# Side-chain replacements in a minibinder against a Sphingomonas glycosyl transferase

The target was a glycosyl transferase from Sphingomonas.

Target sequence: MSDRGYVGQAMIAASQLAAQPDVVAIADIIIYLIDIPDEEQAAIQAALGGARFNFRFLDSRRFIPDSVDRLPDLHCPSSTLGRLAVEAEIPAQYETVIYIDGDVQIVGPVAPLIAHDCPPGTLLAGADRLDNGGRYANPQSYLKGIGIDRVADYFNAGVMMAQREAWRTFTTQALRFLAENPERCKHHDQSALNAVVGSQREMMHPRYNYSTWFRLADLDRSLGPRIVHFTGPVKPWNTTNGPWDPSHRQVYVDFLKDYPYFAKYLRIDSSRNIDPKYLTTSVRMRARRMAKAAKEAAEHRWQAVLLKRFLHRTFFTPRD

Starting binder: PIDAEPNPDMSKEEFKLFMKALKDMEEFYKDKYEKTDDEFDKADDKFKFDFYSFFYDLFERFL

All structures and binding outcomes here were computed, and none was measured.

## 1. I2Y/D3V

With I2Y/D3V in the binder's N-terminal loop, predicted binding was stronger than for the starting design. I2 had lain against target L113, H116 and Y208, while D3 formed a salt bridge with R207 and a hydrogen bond to Y208. Y2 instead met target M203, and V3 only grazed E202 and M203. The loop appeared to have moved, but the contacts did not explain the gain. This mutant became the incumbent.

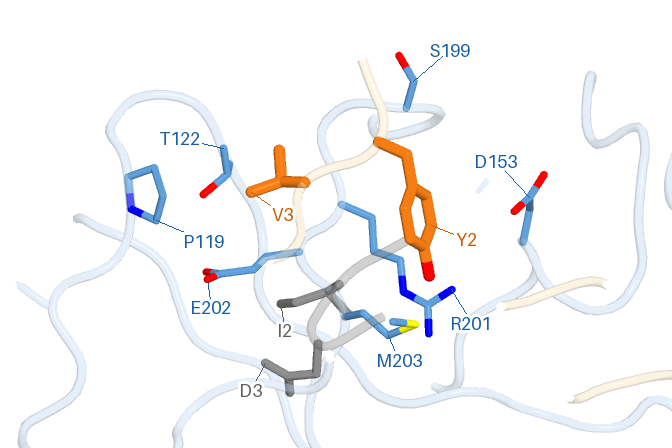
I2Y/D3V near target R201, E202 and M203, with the old binder overlaid on the new pose, old side chains gray, new ones orange and target residues blue. These views use one predicted model apiece and draw its polar contacts as dashes; only those that persist from model to model count as bonds in the text.

## 2. M10F

The next mutant carried M10F, and modelled binding dropped. M10, in the same loop, had rested on target F310; phenylalanine kept that contact and added T314. A rigid ring may have fitted less comfortably than flexible methionine, though the contacts showed no clear cause. M10 stayed.

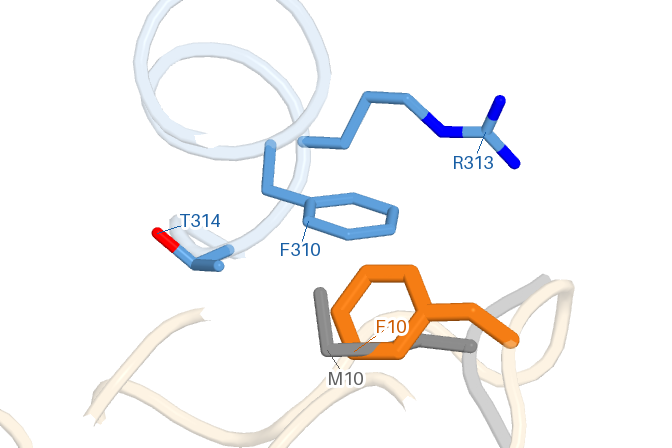
M10F beside target F310, R313 and T314.

## 3. F47N/L58W

Against the target, the F47N/L58W mutant was predicted to outperform the incumbent. Both positions lay in binder helix 2. F47 had contacted target W213, L216 and A217. Asparagine stayed against the latter pair and added hydrogen bonds to R129 and, through the backbone, W213. W58 kept leucine's contacts with target A152 and M203 but lost F316, while binder Y2 gained a backbone hydrogen bond with target H205.

An amide plausibly suited a site bordered by arginine, but neither replacement could be credited alone. Both were carried forward.

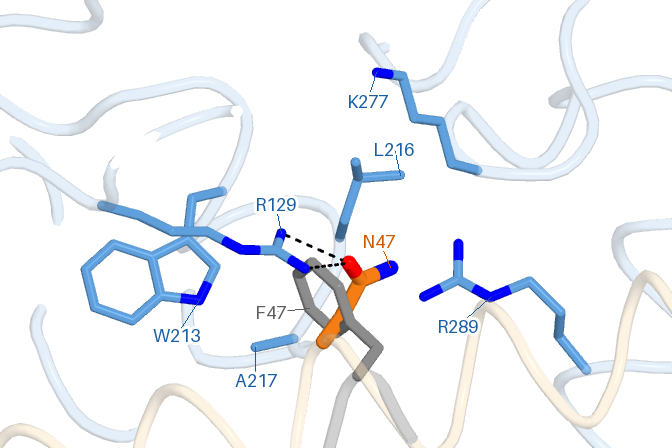
F47N among target R129, W213, L216 and A217.

## 4. F28Y

With F28Y in helix 1, computed binding was about the same as the incumbent's. Either ring lay along target E296 and H300, and tyrosine turned a simple contact with E299 into a hydrogen bond. A bond to a probably exposed carboxylate competes with water, which may be why it bought nothing. F28 was kept.

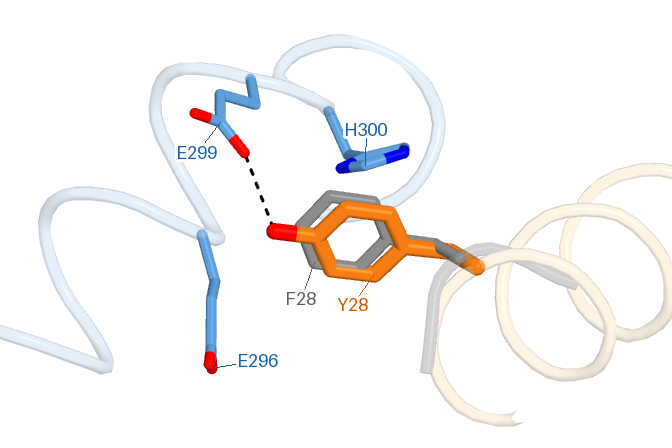
F28Y alongside target E296, E299 and H300.

## 5. E5R/D57Y

When E5R/D57Y was tried, binding held steady in the model. Reversing the charge at loop position 5 exchanged a salt bridge with target R319 for one with E202. In helix 2, D57 had made a salt bridge and a backbone hydrogen bond with target R150 and touched A152; tyrosine only skimmed both. Either these interactions mattered little or the replacements offset each other. Neither was adopted.

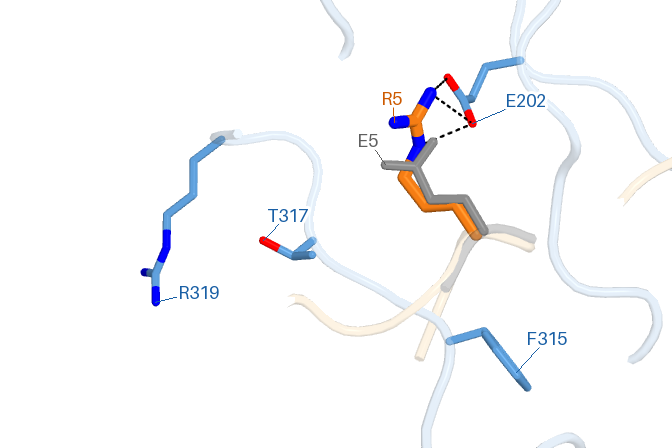
E5R with target E202 and R319 nearby.

## 6. N47F/F51M

The N47F/F51M mutant fared worse against the target than the incumbent, by prediction. Restoring phenylalanine at 47 removed the hydrogen bond to target R129, although the backbone bond with W213 survived. One turn along helix 2, methionine kept F51's contacts with target W213, F214 and L219 and added A217. Losing either the amide or the ring at 51 could have been responsible. The incumbent stood.

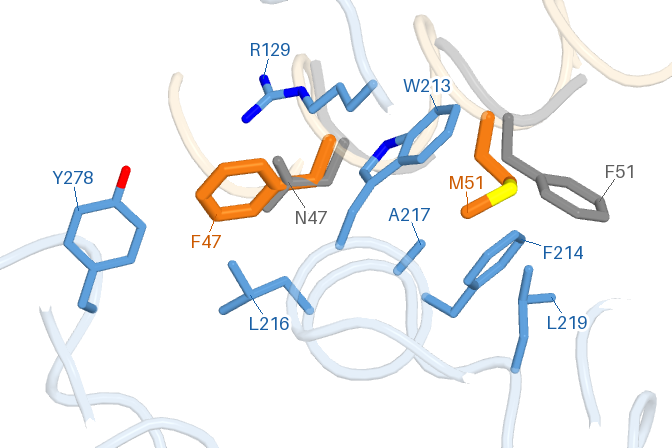
N47F/F51M against target R129, W213, F214, L216, A217 and L219.

## 7. N7H

With N7H in the binder's loop, expected binding matched the incumbent's. N7 had hydrogen-bonded to the backbone of target T314 and to T317, whereas histidine merely leaned on T314. A salt bridge also appeared between binder K46 and target D131. The loop's hydrogen bonds seemed dispensable, but with no gain, N7 remained.

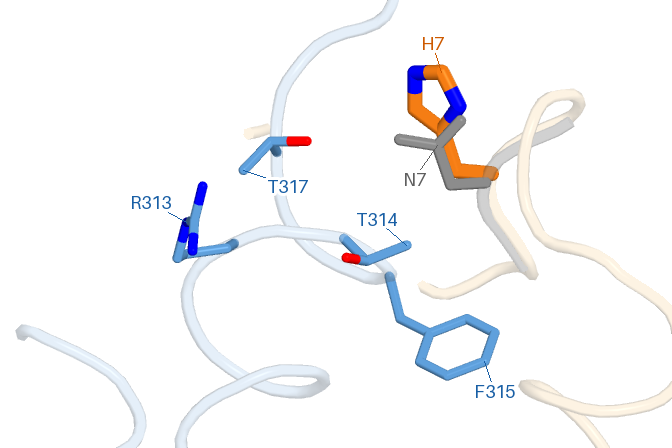
N7H near target T314 and T317.

## 8. F55L

F55L was tried next, and modelled binding fell sharply. From helix 2, F55 had reached into a nonpolar group formed by target A127, M203, P206 and F214. Leucine lost all of these and touched F315 instead, and binder Y2 lost its backbone bond with target H205. Hydrophobicity alone was evidently insufficient; the site probably needed the ring's reach and breadth. F55 was retained.

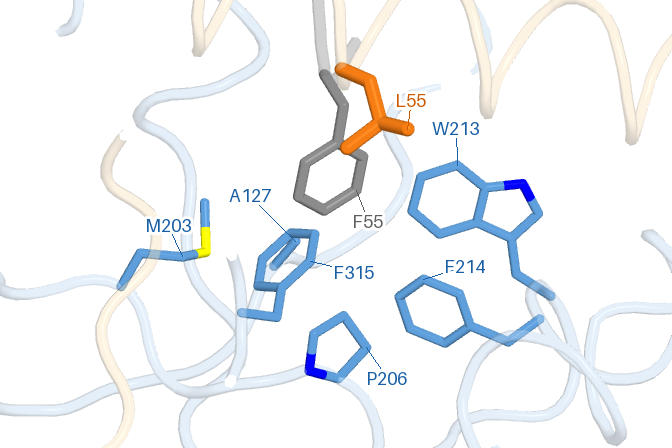
F55L with target A127, M203, P206, F214 and F315.

## 9. W58Y

Against the target, the W58Y mutant was predicted to perform on par with the incumbent. Tyrosine covered target A152 and M203 as tryptophan had, suggesting that this patch accepted either aromatic. Some contacts at the binder's N-terminus disappeared without evident net cost. W58 stayed.

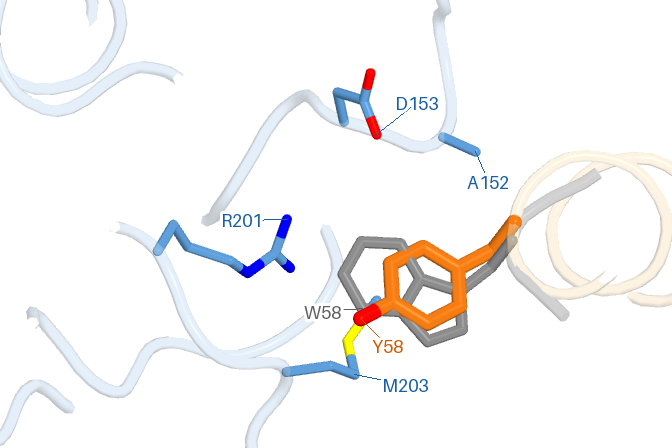
W58Y over target A152 and M203.

## 10. Y2I

With Y2I restoring the original residue, predicted binding was stronger than the incumbent's. Y2 had by then settled against target H116, Y208 and P318, with a hydrogen bond to the backbone of R319. Isoleucine gave up P318 and R319, kept H116, Y208 and the backbone bond with H205, and added P112 and L113. The compact branched chain probably fitted this hydrophobic recess better.

This mutant became the incumbent. It hinted that D3V had driven the first gain, although the intervening helix 2 replacements left that uncertain.

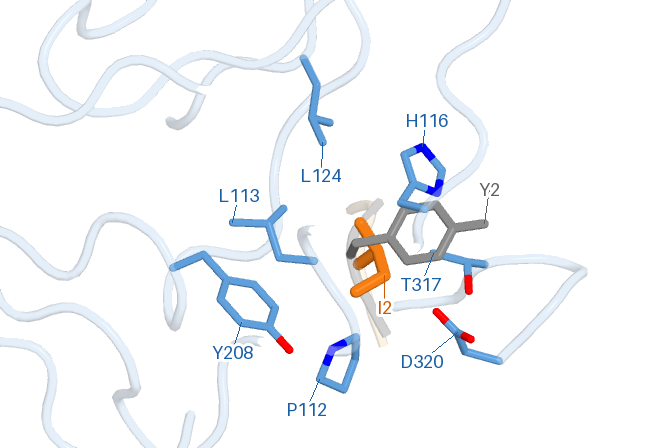
Y2I among target P112, L113, H116 and Y208.

## 11. L22Q

On trying L22Q, computed binding dropped steeply. L22, in helix 1, had sat against target L307, which glutamine scarcely reached. An amide is a poor partner for leucine, and it may also have disturbed the packing between the binder's helices. The large loss from so small a contact change was otherwise unexplained. L22 was kept.

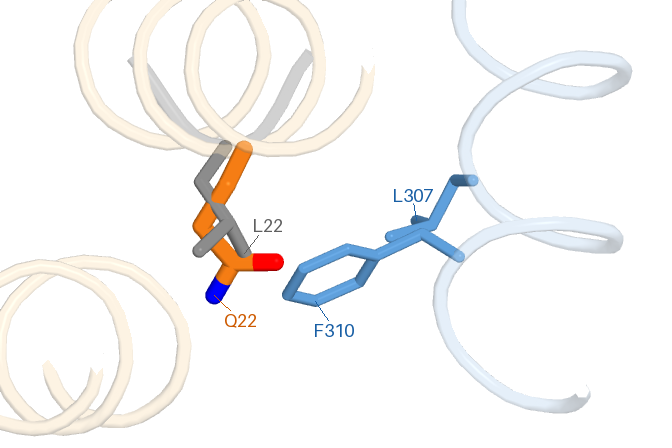
L22Q next to target L307 and F310.

## 12. F54E/W58R

The F54E/W58R mutant was predicted to perform far worse against the target than the incumbent. In helix 2, F54 had nestled among target A127, V151, A152, M203 and W213, with W58 adjoining it on A152 and M203. The mutant could not be placed reliably, so its contacts were unknown. Charges were presumably costly on this largely nonpolar surface, but the share of each replacement could not be separated. Both were discarded.

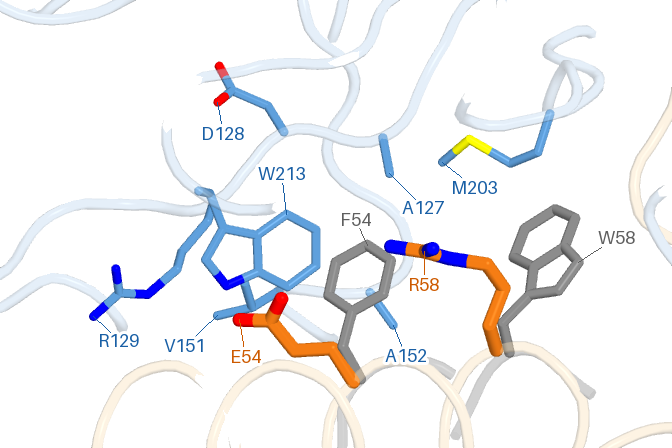
F54E/W58R with target A127, V151, A152, M203 and W213.

## 13. A21Y

With A21Y in helix 1, modelled binding was weaker than the incumbent's. Alanine had touched target L307, and tyrosine reached Q303 as well. However, binder M10 and E14 lost target F310, and binder F18 lost L307. The bulky ring may have propped the helix away from the target. A21 remained.

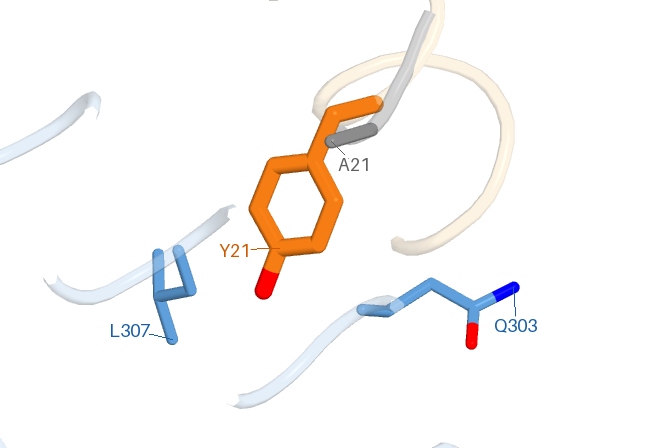
A21Y facing target Q303 and L307.

## 14. P6T

The binder was given P6T, and predicted binding declined. P6 had made no consistent target contact, and threonine only brushed T314 and F315. Yet binder I2 lost target P112, L113 and H116. Proline restricts the backbone, so it may have held the loop in a shape that seated I2. The replacement was dropped.

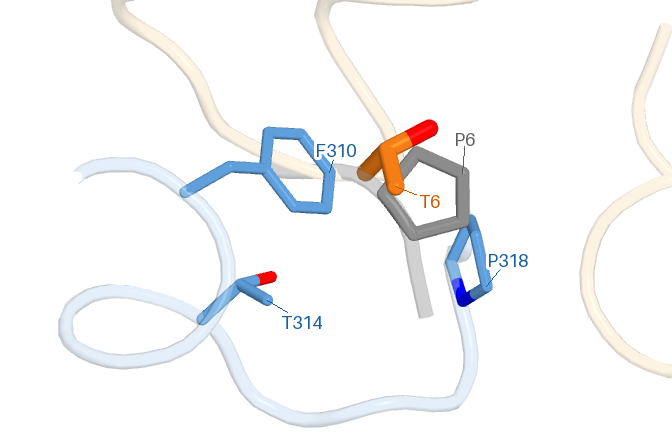
P6T near target F310, T314 and P318.

## 15. F51N

Against the target, the F51N mutant fell far below the incumbent in the prediction. Asparagine gained a hydrogen bond to target R129 and touched A217, but abandoned the ring's contacts with W213, F214 and L219. Binder N47 and D50 also lost their interactions with target W213. Unlike position 47, this site seemed to depend on hydrophobic bulk that a bond to R129 could not replace. F51 was kept.

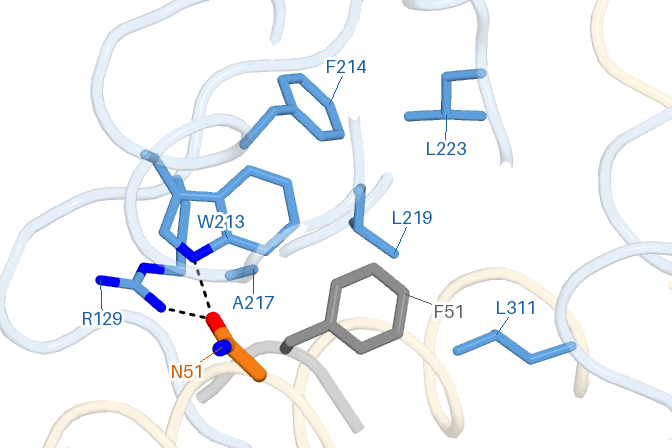
F51N among target R129, W213, F214, A217 and L219.

## The resulting design

The best design was the incumbent from mutant 10, differing from the start by D3V/F47N/L58W. It was predicted to bind far better than the starting binder, with a confidently modelled interface.

Final binder: PIVAEPNPDMSKEEFKLFMKALKDMEEFYKDKYEKTDDEFDKADDKNKFDFYSFFYDWFERFL

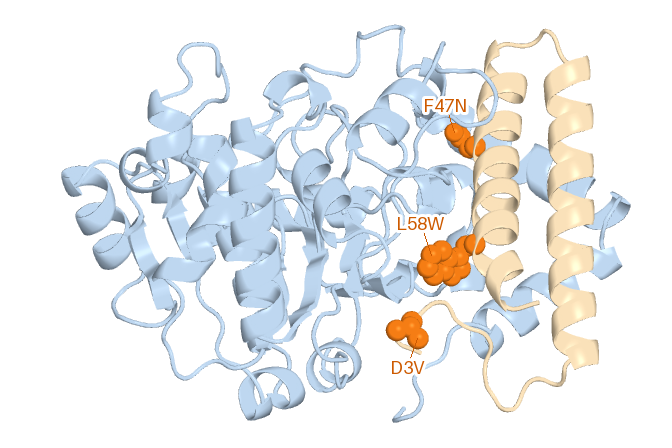
The final complex, with the target pale blue, the binder pale orange and the side chains that differ from the start as orange spheres.

## What this target wants from a binder

The predictions favored an aromatic face on binder helix 2: F51 against target W213, F214 and L219, F55 against A127, P206 and F214, and F54 with tryptophan or tyrosine at 58 over A152 and M203. They disfavored asparagine at 51, leucine at 55 and the charged pair at 54 and 58. Asparagine suited position 47 beside target R129, though it was never varied alone.

On helix 1, the predictions favored a small residue at binder position 21 and a nonpolar one at 22, both facing target L307. In the loop, they preferred isoleucine at 2 for the recess around target L113 and Y208, proline at 6 and methionine at 10, with less direct support for valine at 3.

Binder D38, D41, D44 and D45 formed salt bridges with target R288 or K292, but their worth went untested. Altering polar contacts at binder positions 5, 7, 28 and 57 made little net difference. Overall, the predictions favored preserving close nonpolar fit, and avoiding added bulk or hydrogen bonds that came at its expense.